The target was a DUF2378 family protein from Myxococcota.

Target sequence: MVGKTSGATTKDSHAILMEHVGASVVERAMAKVPESERWEYENATSLSWIRCECVEQVYEAVAEEAGMSVEALQRHVVRAGVDRTFGTLWRLLLRFTTDNALITRTPLFYKRAFDTGKLESRMVDEGRAEIVMRGWREISDFHLRGLMLGIQCVLERAGRRNVLMRPTRTRDGVRIEASWTW

Starting minibinder sequence: MKELRKELQETMLKIMFIVKKIAKKLDPKERDKIEEAFSEIEFPAFLIDLILKRLEEEEEEEQ

Predicted starting complex, target first:
């Protein structure tokens, strides 16, 4: 099953790439992305959904051109994206938000980012949650990492510390055990 | 749209401070209930803020 990600998220992350490594680096990297994936990526709109592979290939090309690991690049872009989504006032409000509310609302944010798979989440103990994604067995390591980084960053901005995300691939998708402290 | 977003965010902060003041006067069980109630309001407000952000971006692109 081909997974797709939102064009709005793609445009936001592209702007962060440009700011982080510079427009000339991104331009040179884009020239190395296969034509069909590059075209789909460049022609994304805020209303469209594009193949997740397109985003992954752009990150791989940019990381190579910038001389950094894909993981480091992804971490920066995800953290910057969360920081832009949650301005200073929302970050203050998040610190007052209960664990149950943060965790049970995770599926709503998943649906805004991906059109494939369904995410369910629940608290299992104090400072521990189970997050299950079903219906996207083929999710790449890149996008699984992005998902976990997003959740981790939100928890951190909400004042939780020592956030750990432990994934286990399943027949139908992924099970993630999340834990944190205050 | 920028001013509406500011208004929304400031309103949510005021509600948060009211909830915090009330929570200090409640036993732990009732405190949990009011804090959860605030958290349940917070996410719809955040979704409204995201919509306002998109509208703000559209206004800037038209100009």
């Amino acid at each position: 099953m081909v997974g797709k990600t939102s064009g709005a998220t793609t445009k936001d992350s592209h702007a962060i790439l440009m700011e982080h490594v510079g427009a000339s680096v991104v331009e040179r990297a884009m020239a190395k992305v296969p034509e069909s994936e590059r075209w789909e990526y460049e022609n994304a709109t805020s209303l469209s959904w594009i193949r997740c592979e397109c985003v992954e290939q752009v990150y791989e090309a940019v990381a190579e051109e910038a001389g950094m690991s894909v993981e480091a690049l992804q971490r920066h872009v995800v953290r910057a994206g969360v920081d832009r989504t949650f301005g200073t006032l929302w970050r203050l409000l998040l610190r007052f938000t209960t664990d149950n509310a943060l965790i049970t609302r995770t599926p709503l944010f998943y649906k805004r980012a991906f059109d494939t798979g369904k995410l369910e989440s629940r608290m299992v103990d104090e400072g521990r949650a189970e997050i299950v994604m079903r219906g996207w067995r083929e999710i790449s390591d890149f996008h699984l990492r992005g998902l976990m980084l997003g959740i981790q960053c939100v928890l951190e901005r909400a004042g939780r510390r020592n956030v750990l995300m432990r994934p286990t691939r399943t027949r139908d998708g992924v099970r993630i055990e999340a834990s944190w402290t205050w | 749209m920028k001013e509406l977003r500011k208004e929304l965010q400031e309103t949510m902060l005021k509600i948060m401070f009211i909830v915090k003041k009330i929570a200090k006067k409640l036993d732990p069980k009732e405190r949990d209930k009011i804090e959860e109630a605030f958290s349940e309001i917070e996410f719809p407000a955040f979704l409204i803020d995201l919509i306002l952000k998109r509208l703000e971006e559209e206004e800037e692109e038209e100009q």

Every structure and effect described here was computed by prediction, and none was measured.

The first mutant carried E35R and E40D in the binder's second helix, where E35 had grazed target T98 and E40 had grazed target R105. With these substitutions, predicted affinity rose above that of the starting design. R35 lay against target F96 and T98 and hydrogen-bonded to the F96 backbone, while D40 formed a salt bridge with target R105. Either polar link could have supplied the gain, although binder S39 and E42 each lost a backbone hydrogen bond to the target. The mutant became the baseline, the best design so far and the parent of subsequent mutants.

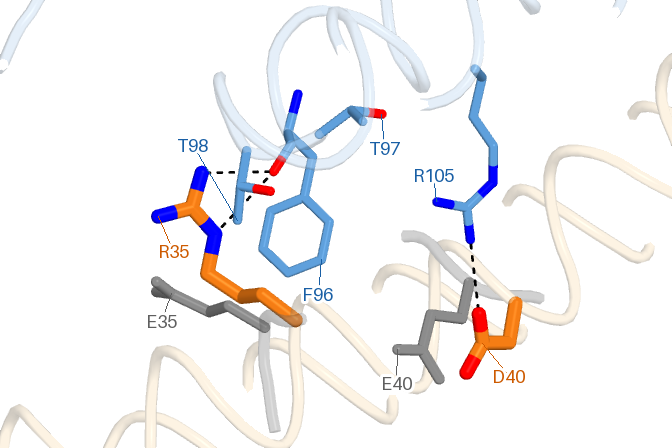
E35R and E40D beside target F96, T97, T98 and R105, with old side chains in gray, new ones in orange and target residues in blue. Here and below, any dashes link polar atoms that lie close in one sampled model; a bond that most other predictions lack is treated as absent in the text.

M16V and F43Q altered both helices. M16, in the first, had rested on target L93 and F96, while F43 had packed against target T97, A101, L102, R105 and F109. The computed verdict on binding was unfavorable, and the baseline stood. V16 kept both partners, but Q43 retained only R105, and the salt bridge from binder D40 disappeared. A flexible amide was probably a poor replacement for a ring in this largely nonpolar site, though the two substitutions were not separated.

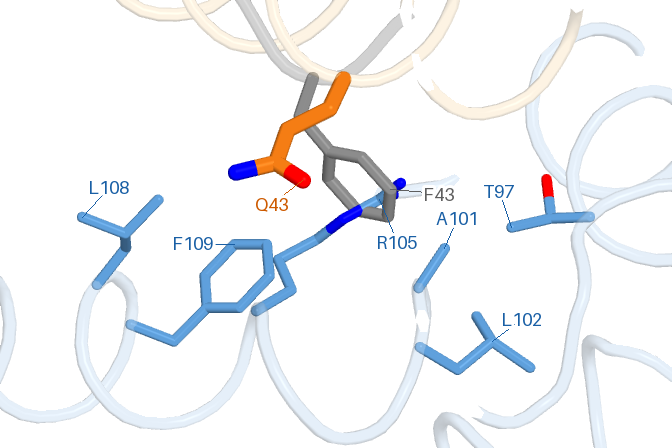
F43Q with target T97, A101, L102, R105, L108 and F109.

K20I replaced a first-helix lysine that lay against target F96, and E58R reversed a charge in the second helix that had only brushed target S46. The pair was expected to weaken binding greatly and was discarded. The mutant could not be placed reliably on the target, so there were no contacts from which to explain the loss or assign it to either substitution.

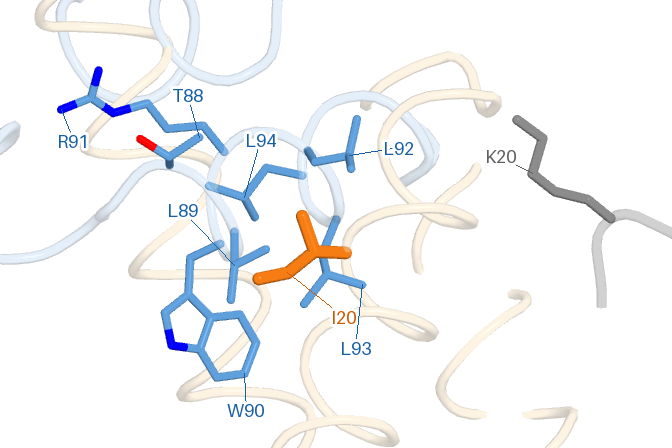
K20I, with the mutant laid onto the earlier design's pose, near target residues T88 to L94.

M16D was made alone, at the methionine that contacted target L93 and F96. With aspartate there, predicted affinity fell, and the baseline was kept. D16 still reached L93 but no longer F96. A short, charged side chain covers little hydrophobic surface and is costly to strip of water, which probably made it unsuitable beside these two residues.

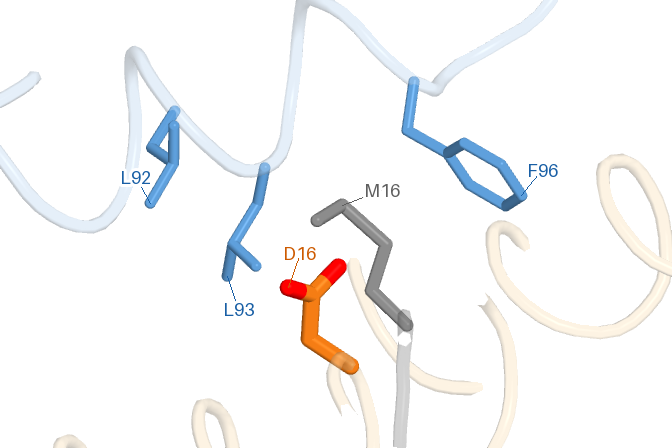
M16D with target L92, L93 and F96.

The next mutant combined A45V and E57A in the second helix. A45 had made marginal contact with target W90, and E57 had sat near the like charge of target D12. The modelled effect on binding was neutral, so neither was retained. V45 packed against W90, and A57 had no persistent partner. Extra packing and relief of repulsion might have been expected to help, but together they brought no evident benefit.

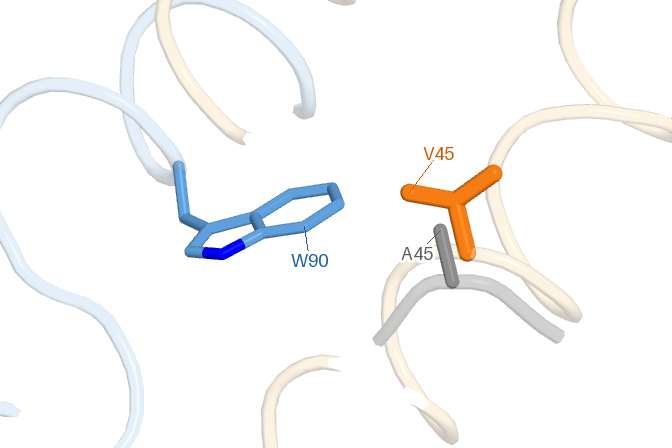
A45V beside target W90.

K53R exchanged one positive side chain for another late in the second helix, where lysine had skimmed target D12 and R84. The prediction was that binding stayed about the same, and the baseline remained. R53 did form a salt bridge with D12. Such a pair may contribute little at the rim of an interface, where water competes for both charges.

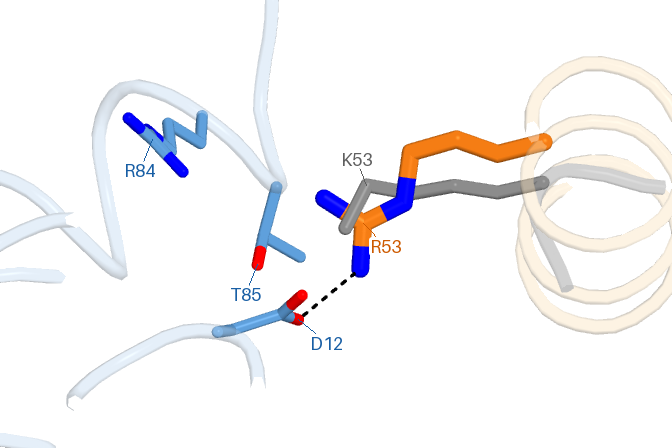
K53R with target D12, R84 and T85.

E42V changed a second-helix glutamate that, in the baseline, leaned on target L93 and hydrogen-bonded to target T97. When valine took its place, predicted affinity rose. V42 packed against T97, while binder R35 and S39 gained hydrogen bonds to the target backbone at T97 and T98, respectively. Removing a charge from greasy surroundings, and letting the neighbors settle, apparently outweighed the lost hydrogen bond. E42V joined the baseline.

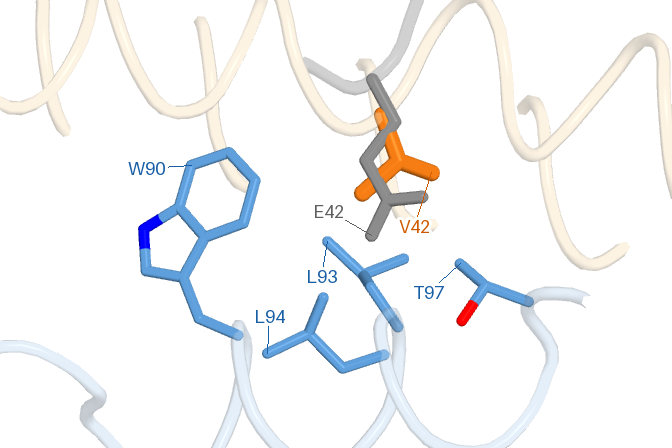
E42V among target W90, L93, L94 and T97.

F38V and F46W resized two aromatic residues of the second helix. F38 had covered target L93 and F96, and F46 had nestled among target T85, F86, W90 and F109. The computed verdict was strongly unfavorable to binding, and both were dropped. V38 lost L93, whereas W46 kept all four partners. Valine may have left hydrophobic surface uncovered, or the larger indole may have fitted awkwardly, but the pairing did not distinguish these possibilities.

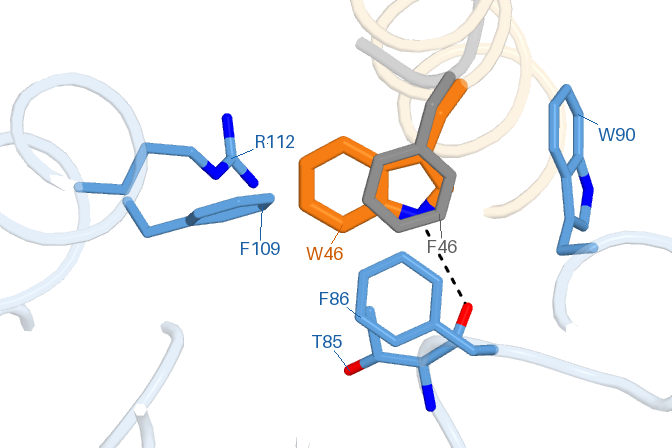
F46W with target T85, F86, W90, F109 and R112.

F38D and K53H were then combined, replacing the ring on target L93 and F96 and a lysine that now only grazed target R84. They were predicted to weaken binding, leaving the baseline in place. D38 touched only F96, and H53 made no lasting contact. Since the lysine had done little, losing the ring and putting a charge beside nonpolar residues was the likelier cause.

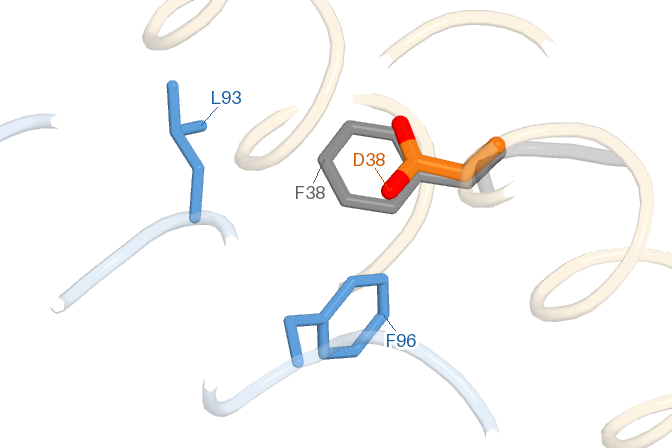
F38D beside target L93 and F96.

V19I added a methyl group to a first-helix residue resting on target F96, and F46Y added a hydroxyl to the ring lodged among target T85, F86, W90 and F109. With both present, modelled affinity fell, and neither was kept. Each residue retained the same partners, so the contacts did not explain the decline. An unpaired hydroxyl in a mostly nonpolar pocket was one possibility, but V19I could not be excluded.

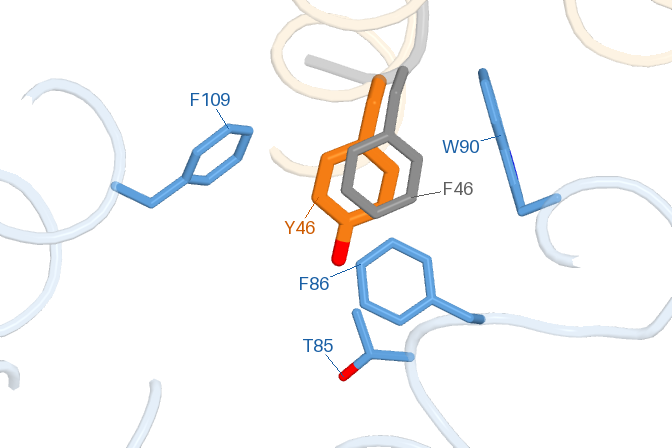
F46Y with target T85, F86, W90 and F109.

Q9K and A45F approached target W90 from different helices. Q9 had lain against target L89 and W90, and A45 by now also packed on W90. The predicted effect on binding was unfavorable, so the baseline held. K9 preserved both contacts, but F45 hardly reached W90 despite its size, and a new salt bridge from binder R54 to target D12 did not compensate. The ring may have lacked room, or the charge at position 9 may have suited its hydrophobic neighbors poorly.

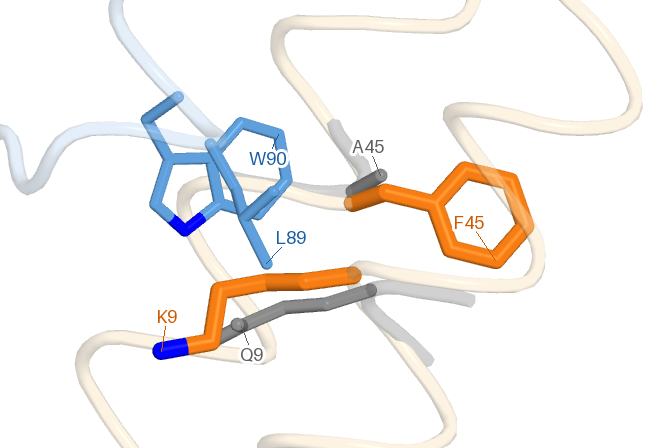
Q9K and A45F beside target L89 and W90.

Another mutant paired F38Y, at the ring contacting target L93 and F96, with A45D, at the alanine against target W90. The model suggested much weaker binding, and the mutant was set aside. Y38 kept only F96, D45 scarcely met W90, and binder V42 lost its contact with target T97. A carboxylate beside the tryptophan could have disturbed this stretch of the interface, although the share of each substitution was unresolved.

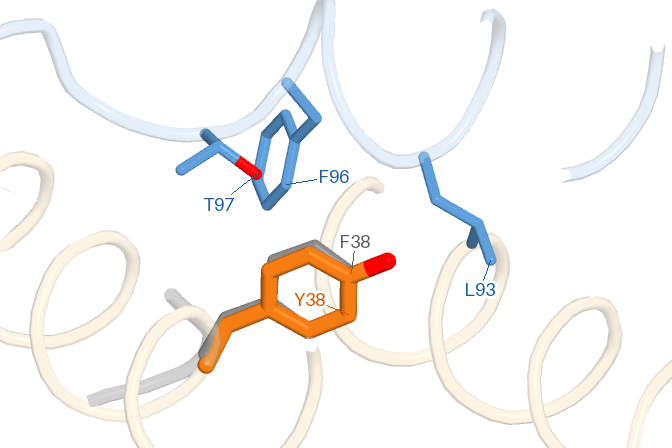
F38Y with target L93, F96 and T97.

S39T added a single methyl group to a second-helix serine that packed against target T97 and hydrogen-bonded to the backbone of target T98. With this substitution alone, predicted affinity fell sharply, and serine was retained. T39 contacted T97 and also target A101, but the hydrogen bond was gone. The branched side chain probably could not present its hydroxyl properly in so close a fit.

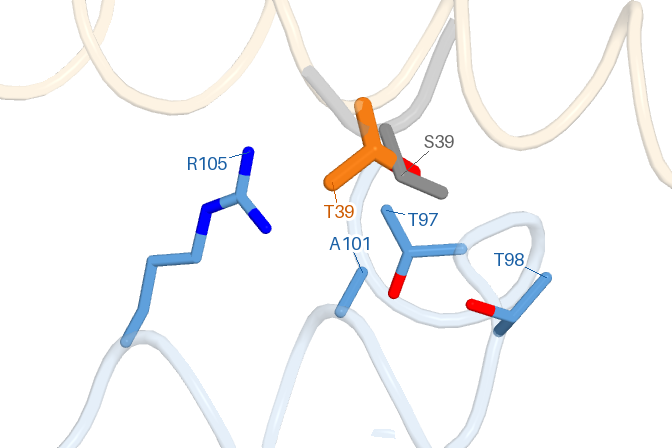
S39T with target T97, T98, A101 and R105.

M16Y and F38Y placed tyrosines at two positions, one in each helix, that had both contacted target L93 and F96. The computed verdict on binding was favorable. Y16 spread across target L92, L93 and F96, while Y38 packed against F96 and T97 and hydrogen-bonded to the L93 backbone. Broader aromatic coverage and a satisfied hydroxyl plausibly outweighed lost contacts at binder Q9, M12 and A45. F38Y had fared very differently alongside A45D, so its accompanying substitution evidently mattered. Both tyrosines entered the baseline.

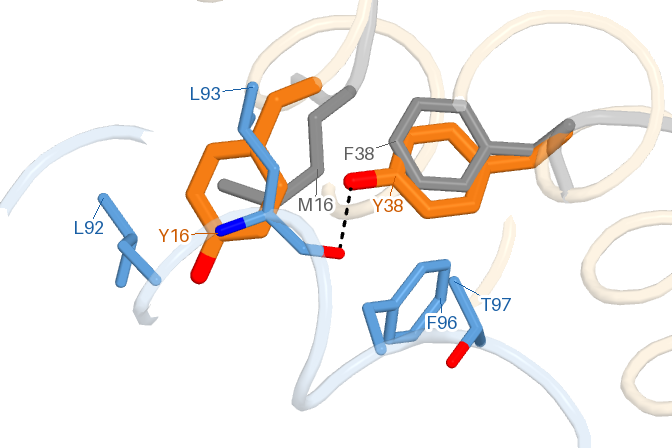
M16Y and F38Y with target L92, L93, F96 and T97.

D32Y and L50Q changed second-helix residues at opposite ends of the main contact surface. D32 had just reached target T98, and L50 had made glancing contact with target T85, F109 and R112. The pair was predicted to strengthen binding. Y32 packed against T98, and Q50 lay along R112 and hydrogen-bonded to it. An amide can accept a hydrogen bond from arginine, as leucine cannot, though the added ring might equally have produced the gain. Both were carried forward.

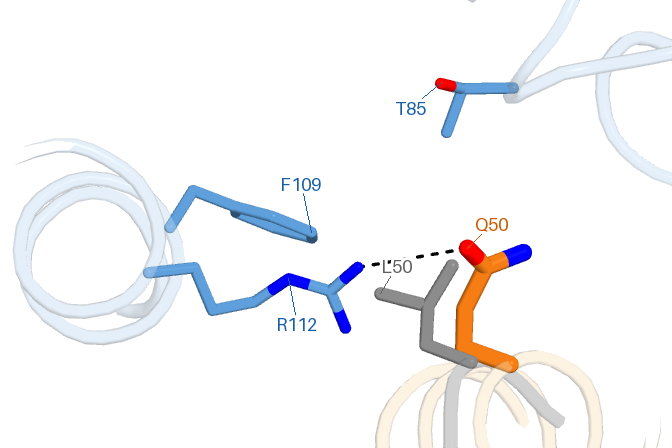
L50Q with target T85, F109 and R112.

Q9N shortened the glutamine resting on target L89, and D49N neutralized a second-helix aspartate that packed against target W90 and hydrogen-bonded to it. With the two asparagines, predicted affinity held roughly level, and the baseline was unchanged. N49 kept the packing but lost the hydrogen bond, while N9 stayed on L89 and formed its own hydrogen bond to W90. One polar partner for the tryptophan seemed to have replaced another.

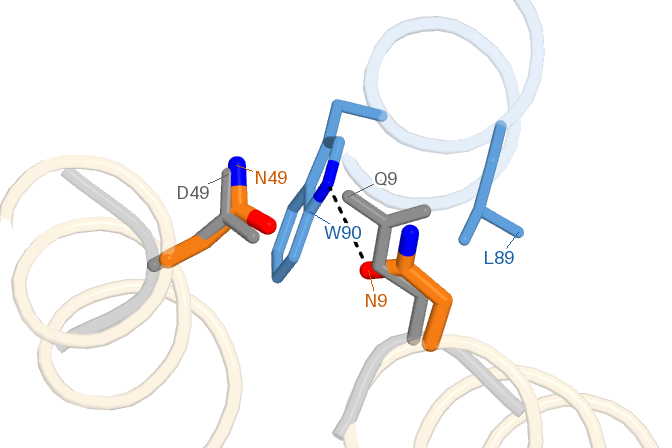
Q9N and D49N beside target L89 and W90.

The best design overall carried M16Y, D32Y, E35R, F38Y, E40D, E42V and L50Q. It had a confidently modelled interface and was predicted to bind far better than the starting design.

Final sequence: MKELRKELQETMLKIYFIVKKIAKKLDPKERYKIREAYSDIVFPAFLIDQILKRLEEEEEEEQ

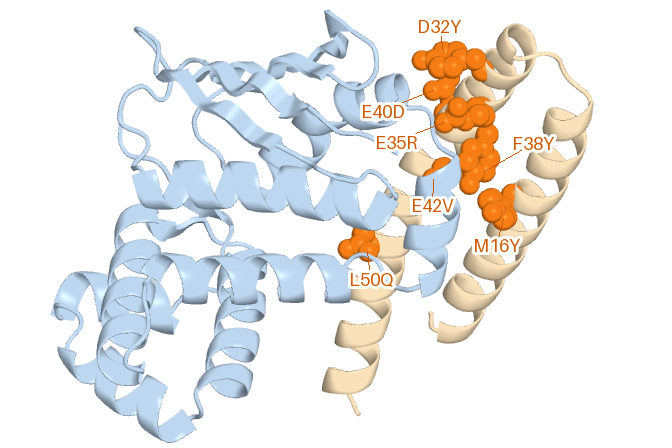
The whole final complex, with the target in pale blue, the binder in pale orange and side chains that differ from the start as orange spheres.

Taken together, the predictions favored a hydrophobic center with well-placed polar contacts around it. Phenylalanines at binder positions 43 and 46 carried much of that center, the first against target L94, T97, A101, L102, R105 and F109, the second against T85, F86, W90 and F109. Tyrosines at binder positions 16 and 38, adopted together, covered the target patch of L92, L93 and F96, with binder V19 and K20 also on F96. Position 42 preferred valine to glutamate, and position 39 preferred a small serine that could hydrogen-bond to the target backbone at T98.

Around this center, the favored binder offered R35 to the target backbone at F96 and T97, Y32 and E36 to target T98, D40 to target R105, Q50 to target R112, and a hydrogen-bonding partner such as D49 to target W90. The predictions argued most directly against aspartate at binder position 16 and threonine at 39. With less certainty, because the substitutions came in pairs, they discouraged losing the ring at 38 or 43, enlarging it at 46, placing bulk or charge at 45, and combining K20I with E58R. Attending to the peripheral charge of target D12 brought no predicted benefit.